# Substitutions in a nanobody against spermidine synthase

The target is a spermidine synthase from Pseudomonadota, or possibly one domain of it.

Target sequence: MTDHAQTTAPLDLPVYQHSLFAPHYQPFEGERWSLRLADMVLCPGYWTPPQLVMGMALLLRTDASGKTHTWMSMSPMETESQALGCLYASGHVVVMGLGMGWAAANAALNPAVSQVTVVEFDPEVIQVVEQSGVFAQLPDAVRQRVRIVNADAYTFVPDTPADTLLADIWLPLFGAGRAEEVRRMQANTGAHKVYFWGQEMVIADRLRRAGQAVTPDTVAAVVAELKLPLIGPAECADYAEKIRLAADKWLKAE

The binder is a 121-residue nanobody, starting from: EVQLVESGGGLVQPGGSLRLSCAASGFTLERYDMAWYRQAPGKGRELVAGILFDGTTAYADSVKGRFTISRDNAKNTLYLQMNSLRPEDTAVYYCAADNVERRAADVGVHWGQGTLVTVSS

Computed backbone of the complex, before any changes:
């Protein structure tokens, strides 16, 4: 085995190729926060088959007991579950939750976006992501569009109303009451376009409870019932199929 | 303590079969993405086969149709059935487990110690 086939790609599995901006994250080890690079990891996507991820960045938190947990990763699951919001964002974007800075950076790179306001409750997360250099990798004009506010997503009201709300403040992909939390944030920000992490699970769960198949028509009906102007149904022709693929993998029956 | 222990390697002639086992302790392997990797002398580590938490499997082209990954959740054990073995399958085989793509999961990129498979006349 020589240099190219062994070091750059596995023989037959797709290597994950980022379709949006992929920040370079510098590894570090701290008392509560660490950033590590996993050399080679086989990962499922949110709605795509398993792919091999090379050099996957992991942001890890160590709790008071010494246990270490994944806070976020640069996996296909994470990036796919955010990408539609970034692709169809416009105007003033309010991002609830900083994560690893990926969604905010990609929203800022969208030519339709004029300003990005990131709301993050934990000042340690802000410090870690700023030290990671994610935003420094953006062109100066794009970086100047991004500001980070240490505030509570549930109560934050921007000085200038949002056009787009991107909400990701949760560790579980799915939880009871999520749509109500997002309505509160939407009302506070004034956004007329919304994408929230796990919205596909909320839609699929309602359809399963109603005994209905996931189709464009049933998805549209659930979205109307949610009373949220969700990104997805109008923008993505195969959105119902994406919901079905994601839910089959990530939404398990109790 | 978390451990992965491989077994079942050995010397086998071309065309032969082996079944590798990977016994997991200290965690429930059903909740993890599991994989077999291999490393031939002087070469980098490469993916052989994976079985994800949802049961989805994936295989390297070089082993498709010859190797089968499976798990027995009751025994907390991962298997690799290797048939029609070729000299190029000679390598140390490693079991790996992770669930790093899921938020709040216990961080684990867990590796076993490896088991040697030699395919030679």
């Amino acid at each position: 085995m020589t240099d190219h086939a062994q070091t750059t790609a596995p023989l037959d599995l797709p290597v994950y190729q980022h379709s949006l901006f992929a920040p370079h994250y510098q590894p570090f080890e701290g008392e509560r926060w660490s950033l590590r690079l996993a050399d080679m990891v086989l990962c499922p996507g949110y709605w795509t088959p398993p792919q091999l991820v090379m050099g996957m960045a992991l942001l890890l938190r160590t709790d008071a007991s010494g246990k270490t947990h994944t806070w976020m990763s640069m996996s296909p699951m994470e990036t796919e579950s955010q990408a539609l919001g970034c692709l169809y964002a416009s105007g003033h974007v309010v991002v609830m939750g900083l994560g690893m800075g990926w969604a905010a950076a990609n929203a800022a790179l969208n030519p339709a976006v004029s300003q990005v306001t990131v709301v993050e409750f934990d000042p340690e997360v802000i410090q870690v992501v700023e030290q990671s250099g994610v935003f420094a990798q953006l062109p100066d004009a794009v970086r100047q569009r991004v500001r980070i506010v240490n505030a509570d997503a549930y109560t934050f009201v921007p000085d200038t109303p949002a056009d787009t709300l991107l909400a990701d403040i949760w560790l579980p992909l799915f939880g009871a009451g999520r749509a109500e939390e997002v309505r509160r944030m939407q009302a506070n920000t004034g956004a007329h376009k919304v994408y929230f992490w796990g919205q596909e699970m909320v839609i699929a769960d309602r359809l399963r409870r109603a005994g209905q198949a996931v189709t464009p028509d049933t998805v549209a009906a659930v979205v109307a019932e949610l009373k949220l102007p969700l990104i997805g149904p109008a923008e993505c022709a195969d959105y119902a199929e994406k919901i079905r693929l994601a839910a089959d993998k990530w939404l398990k029956a109790e | 303590e978390v451990q992965l222990v491989e077994s079942g390697g050995g010397l086998v002639q071309p065309g032969g079969s082996l079944r590798l086992s990977c016994a997991a302790s200290g965690f429930t392997l059903e909740r993890y993405d599991m994989a077999w990797y291999r490393q031939a002398p002087g070469k980098g580590r490469e993916l052989v086969a994976g079985i994800l938490f949802d049961g989805t499997t994936a295989y390297a082209d070089s082993v498709k149709g010859r190797f089968t990954i499976s798990r027995d959740n009751a025994k907390n054990t991962l298997y690799l059935q290797m048939n029609s073995l070729r000299p190029e399958d000679t390598a140390v085989y490693y079991c790996a487990a992770d669930n790093v793509e899921r938020r709040a999961a216990d961080v684990g990129v867990h590796w076993g110690q490896g088991t040697l498979v030699t395919v030679s006349s």

The site on the target spans strands (including M40, L42, L58, L60 and T68 to S73), loops (including D12, P44, P50 and L171) and helices (including E78, K249 and W250). Numbering runs sequentially along each chain and follows no antibody scheme. All structures and binding changes here are computed predictions, with no laboratory measurement behind them.

Each mutant is built on and compared with the parent sequence, meaning the best design so far.

## L52Y

Problem: Binder L52, in CDR2, rests against target L42, P44 and P50. What does tyrosine do here?

Solution: Predicted affinity is far lower, and the mutant cannot be placed reliably on the target. The patch may suit leucine better than a larger side chain with a polar tip.

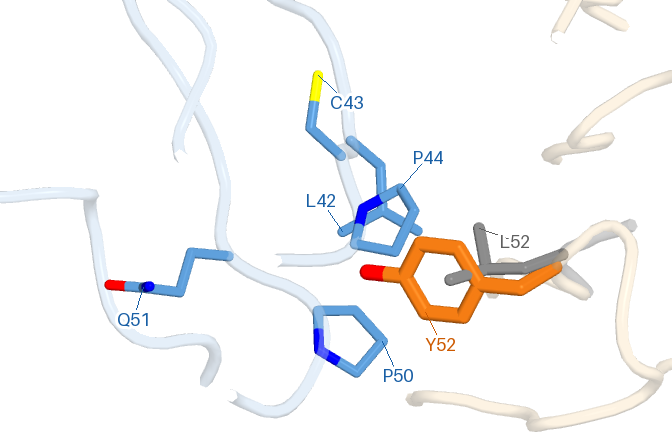
L52Y laid onto the earlier design's pose, with the old side chain gray, the new one orange and target residues, including L42, P44 and P50, blue. Here and below, any dashes link polar atoms that lie close in one sampled model; some don't hold up in repeat predictions, and the text doesn't count them.

## V107T

Problem: In CDR3, binder V107 contacts target L60, T68 and H69, and its backbone hydrogen-bonds to that of T68. How does the similarly shaped threonine compare?

Solution: It is predicted to impair binding severely. No dependable pose emerges, but trading a methyl for a hydroxyl plausibly costs nonpolar packing.

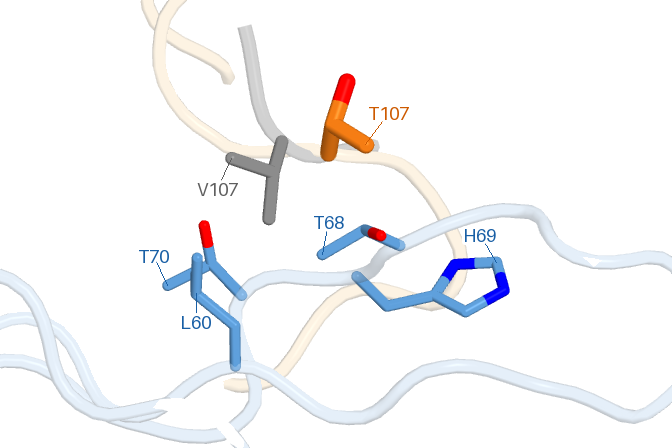
V107T beside target L60, T68, H69 and T70.

## T56D

Problem: Binder T56, in CDR2, lies against target P50. What follows from making it aspartate?

Solution: Predicted affinity is higher, and T56D enters the parent sequence. D56 keeps the P50 contact and adds a salt bridge to target K249, already the partner of binder D54. Complementary charge probably explains the gain.

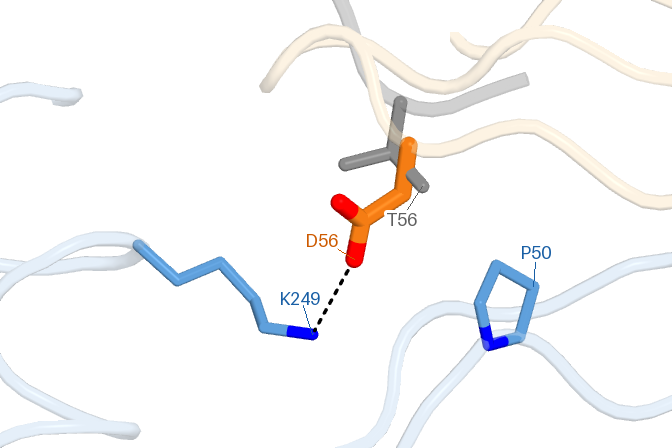
T56D with target P50 and K249.

## G50Q, A58D and R103M

Problem: In the binder's CDR2, G50 grazes target L42 and A58 packs against it. CDR3 residue R103 forms salt bridges with target E78 and D168, hydrogen-bonds to the W170 backbone and contacts L171 and W197. How does the triple mutant fare?

Solution: Its predicted affinity is much lower, and its placement is uncertain. Lost charge pairing, or crowding and charge beside target L42, could be responsible, but the substitutions cannot be judged separately.

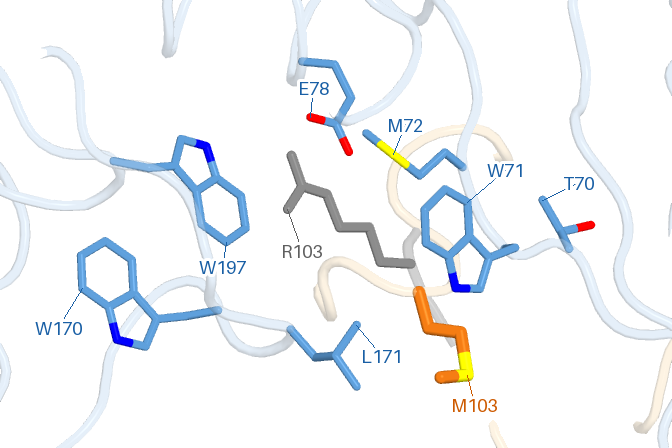
R103M amid target residues including E78, W170, L171 and W197.

## A105T

Problem: Binder A105, in CDR3, shares a backbone hydrogen bond with target T70. Does changing its side chain to threonine matter?

Solution: The change is predicted to impair binding greatly. T105 loses that bond and only brushes target H69. A branched side chain may keep the backbones from approaching closely.

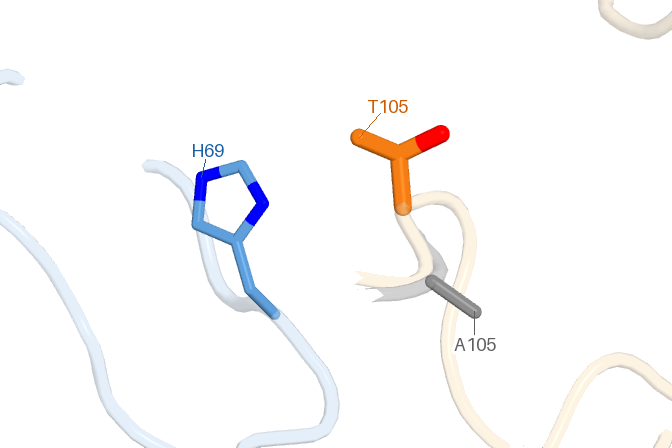
A105T near target H69.

## Y59R

Problem: Binder Y59, in CDR2, makes glancing contact with target D12. What does arginine do near this acid?

Solution: Predicted affinity is about the same, and the parent sequence stands. R59 skims target D12 and L13 without forming a salt bridge, so the position seems peripheral.

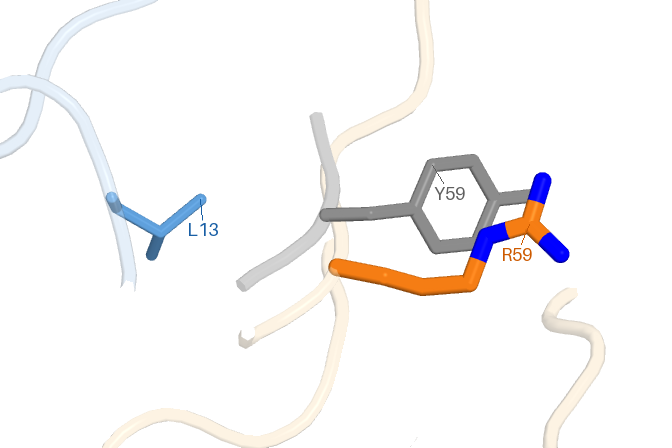
Y59R near target L13.

## A58S

Problem: Binder A58, in CDR2, sits against target L42. What is the effect of adding a hydroxyl?

Solution: The mutant has far lower predicted affinity. S58 only grazes target P50, and binder L52 also loses its contact with target L42, although binder V109 gains one with target V41. A polar group probably fits poorly in this hydrophobic patch.

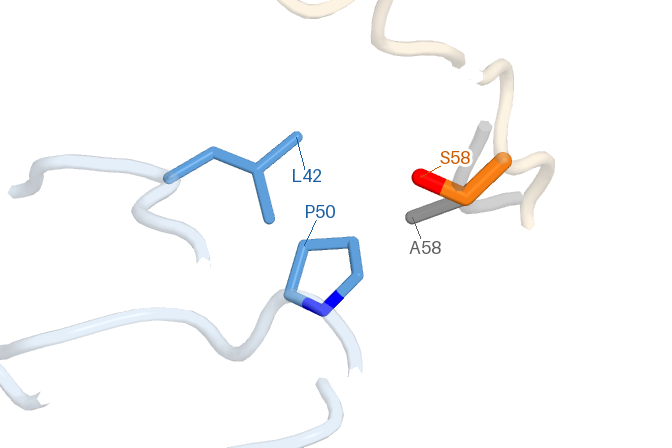
A58S with target L42 and P50.

## R102T

Problem: Binder R102, in CDR3, leans on target W250. What happens with the shorter, neutral threonine?

Solution: Predicted affinity falls sharply. The pose shifts, leaving T102 scarcely touching target L171 and bringing binder R31 near the like-charged target K252. Arginine's long reach may help position the loop.

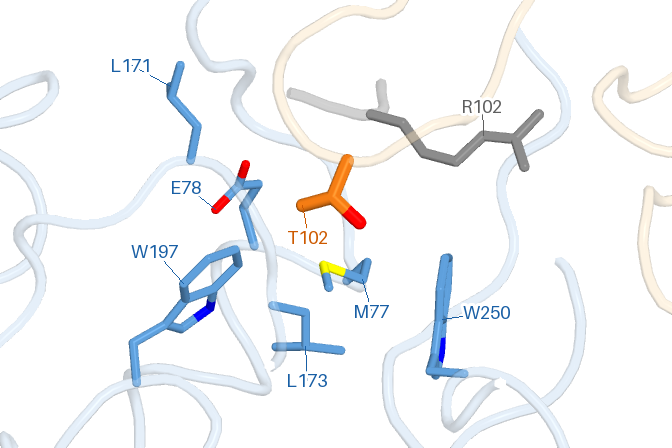
R102T among target residues including E78, L171, W197 and W250.

## V107Y

Problem: Binder V107 now contacts target T68 and H69, still bonding to the T68 backbone. How does an aromatic side chain fare?

Solution: Tyrosine is predicted to impair binding heavily. Y107 has only a faint contact with target T70, and the salt bridge from binder D56 to target K249 disappears. Together with V107T, this suggests that the loop, as arranged here, prefers a compact nonpolar residue.

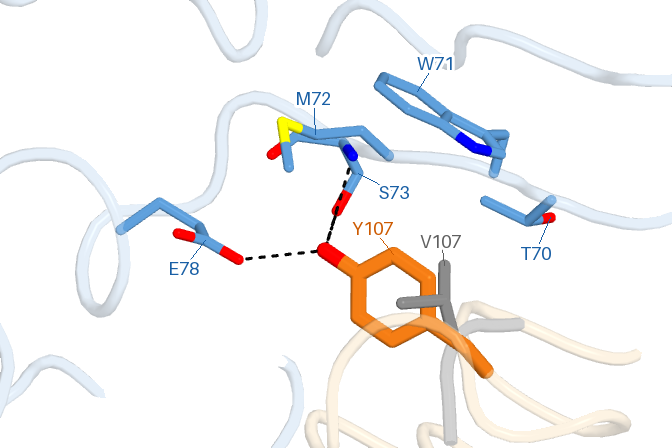
V107Y, with the old binder laid onto the new pose, near target T70 to S73 and E78.

## D54K

Problem: Binder D54, in CDR2, packs against target K249 and forms a salt bridge with it. What does reversing the charge do?

Solution: Predicted affinity is much lower. K54 still touches K249, but the bridge is gone, and binder L52 and F53 lose target L42 and P44, respectively. Repulsion between the lysines likely outweighs a new bridge from binder E101 to target K252.

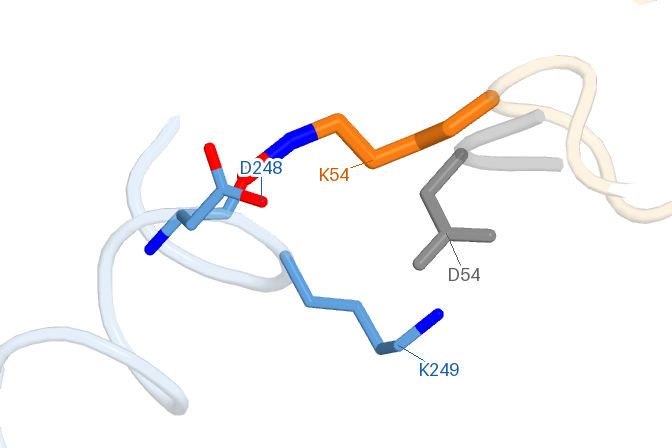
D54K beside target D248 and K249.

## L52K

Problem: Binder L52 contacts target L42, P44 and P50. What if it becomes a flexible, charged lysine?

Solution: The substitution is predicted to impair binding. The nanobody adopts a different pose, in which K52 has no consistent partner. As with tyrosine, the longer, more polar side chain appears ill suited to this patch.

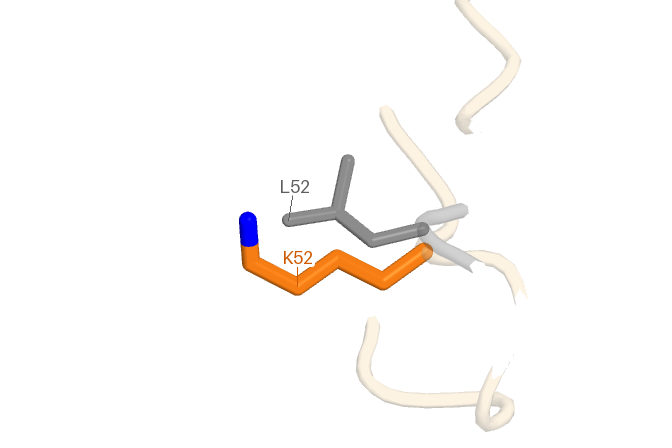
L52K, with the old binder laid onto the new pose.

## V100G

Problem: Binder V100, in CDR3, nestles against target M56 and L58. What comes of removing its side chain?

Solution: A large drop in predicted affinity follows. G100 makes no lasting contact, and binder F53 leaves target P44. Glycine presumably sacrifices hydrophobic packing and may loosen the loop.

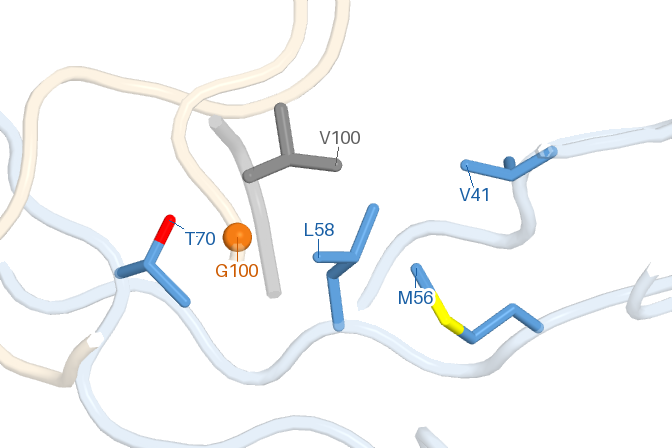
V100G with target V41, M56, L58 and T70.

## A58V, E101T and R103G

Problem: Binder A58 in CDR2 touches target L42, and binder E101 in CDR3 touches target P44. Binder R103 pairs with target E78 and D168, beside W170, L171 and W197. What happens when all three change?

Solution: Together they are predicted to improve binding, and all join the parent sequence. V58 contacts target L13 and P50, T101 meets target W250, and G103 gives up the arginine's contacts for a backbone hydrogen bond with target T70. Binder D106 also gains a salt bridge to target R36. Added nonpolar packing and a rearranged CDR3 may explain the result, though no single substitution can be credited.

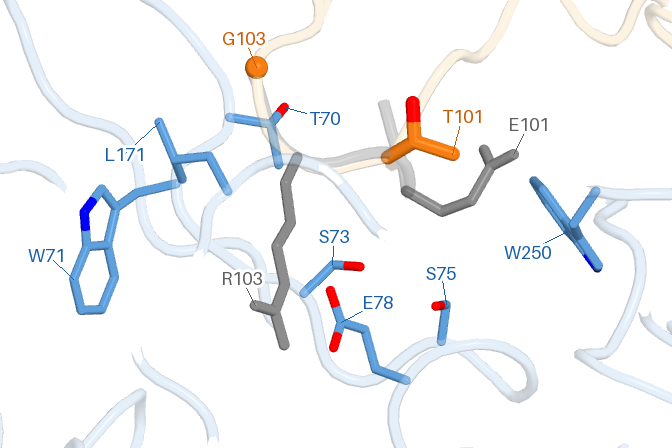
R103G and E101T with target residues including T70, E78, L171 and W250.

## A104S

Problem: The backbone of binder A104, in CDR3, hydrogen-bonds to that of target T70. How does serine compare?

Solution: Predicted affinity is essentially unchanged, so alanine stays. S104 preserves the bond, which may be what matters here. Nearby contacts are exchanged: binder V107 gains packing, while binder D106 loses packing and its bridge to target R36.

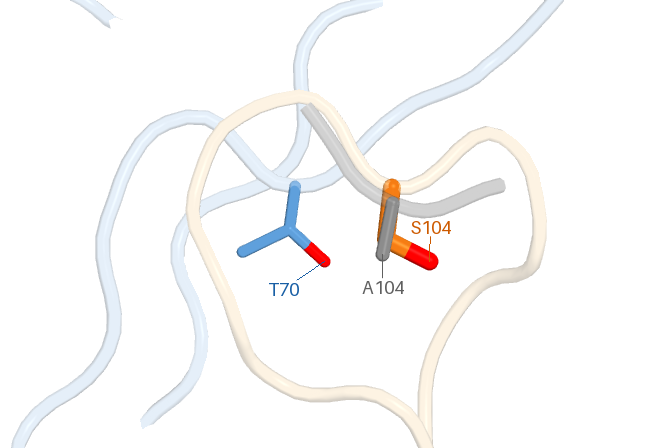
A104S beside target T70.

## V109L

Problem: Binder V109, in CDR3, rests on target A38. What does the larger leucine do?

Solution: It leaves predicted affinity roughly level and is not kept. L109 only brushes target R36 and M40, suggesting a tolerant edge of the interface.

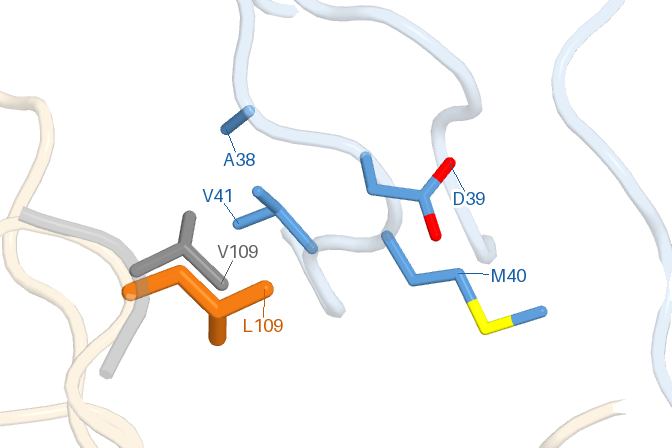
V109L with target A38, D39, M40 and V41.

## T101R

Problem: Binder T101, in CDR3, lies against target W250. What changes with arginine?

Solution: Predicted affinity hardly moves, and threonine remains. R101 contacts the same tryptophan, so either side chain apparently serves.

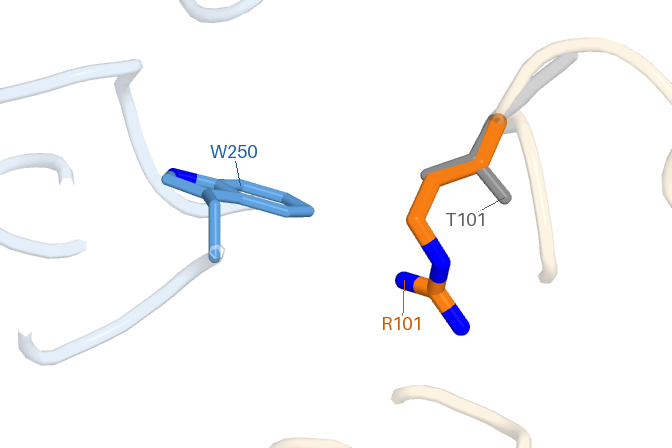
T101R beside target W250.

## G108I

Problem: Binder G108, in CDR3, has no persistent contact with the target. How does isoleucine fare in its place?

Solution: Predicted affinity is higher, and the substitution is kept. I108 packs against target L60, while binder D106 loses its contacts with target L60, R36 and T68. Binder Y37 gains a hydrogen bond to the target L42 backbone. Isoleucine is probably a better neighbor for L60 than aspartate is.

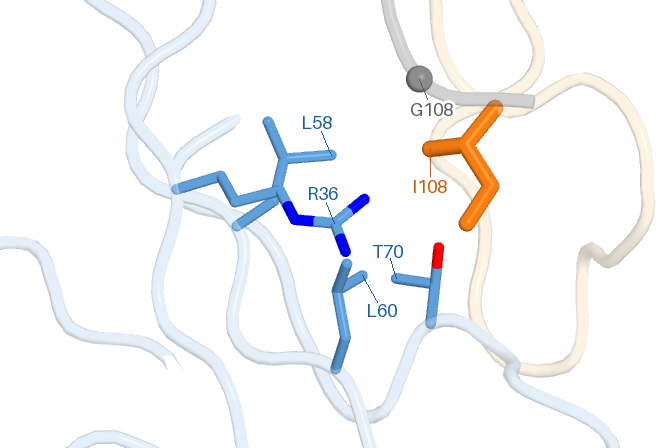
G108I with target R36, L58, L60 and T70.

## The resulting design

The best design overall carries T56D, A58V, E101T, R103G and G108I, and its predicted affinity is far higher than that of the starting nanobody.

Final sequence: EVQLVESGGGLVQPGGSLRLSCAASGFTLERYDMAWYRQAPGKGRELVAGILFDGDTVYADSVKGRFTISRDNAKNTLYLQMNSLRPEDTAVYYCAADNVTRGAADVIVHWGQGTLVTVSS

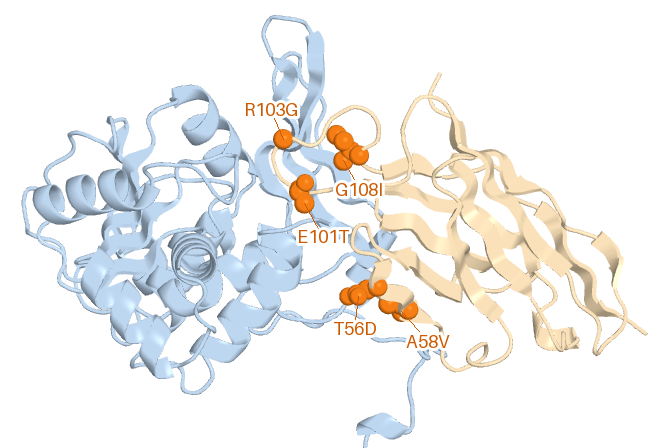
The whole final complex, with the target pale blue, the binder pale orange and side chains that differ from the start as orange spheres.

## What this target wants from a binder

In CDR2, the predictions favor moderately sized nonpolar side chains, L52 and V58, against the target patch around L42 and P50. They also favor acids at binder positions 54 and 56, facing target K249.

In CDR3, they favor hydrophobic V100 against target M56 and L58, and I108 against target L60. Small residues at binder positions 103 to 105 seem to let the backbone pair with target T70. Arginine is favored at 102: in the confidently modelled final interface, it holds the contacts with target E78, D168, W170, L171 and W197 that binder R103 originally made. This handover may explain why R103 can be replaced.

The predictions argue against tyrosine or lysine at binder position 52, positive charge at 54, polar residues at 58, glycine at 100, threonine at 102 or 105, and threonine or tyrosine in place of V107. Positions 59, 101, 104 and 109 tolerate the single substitutions tried, with no predicted gain.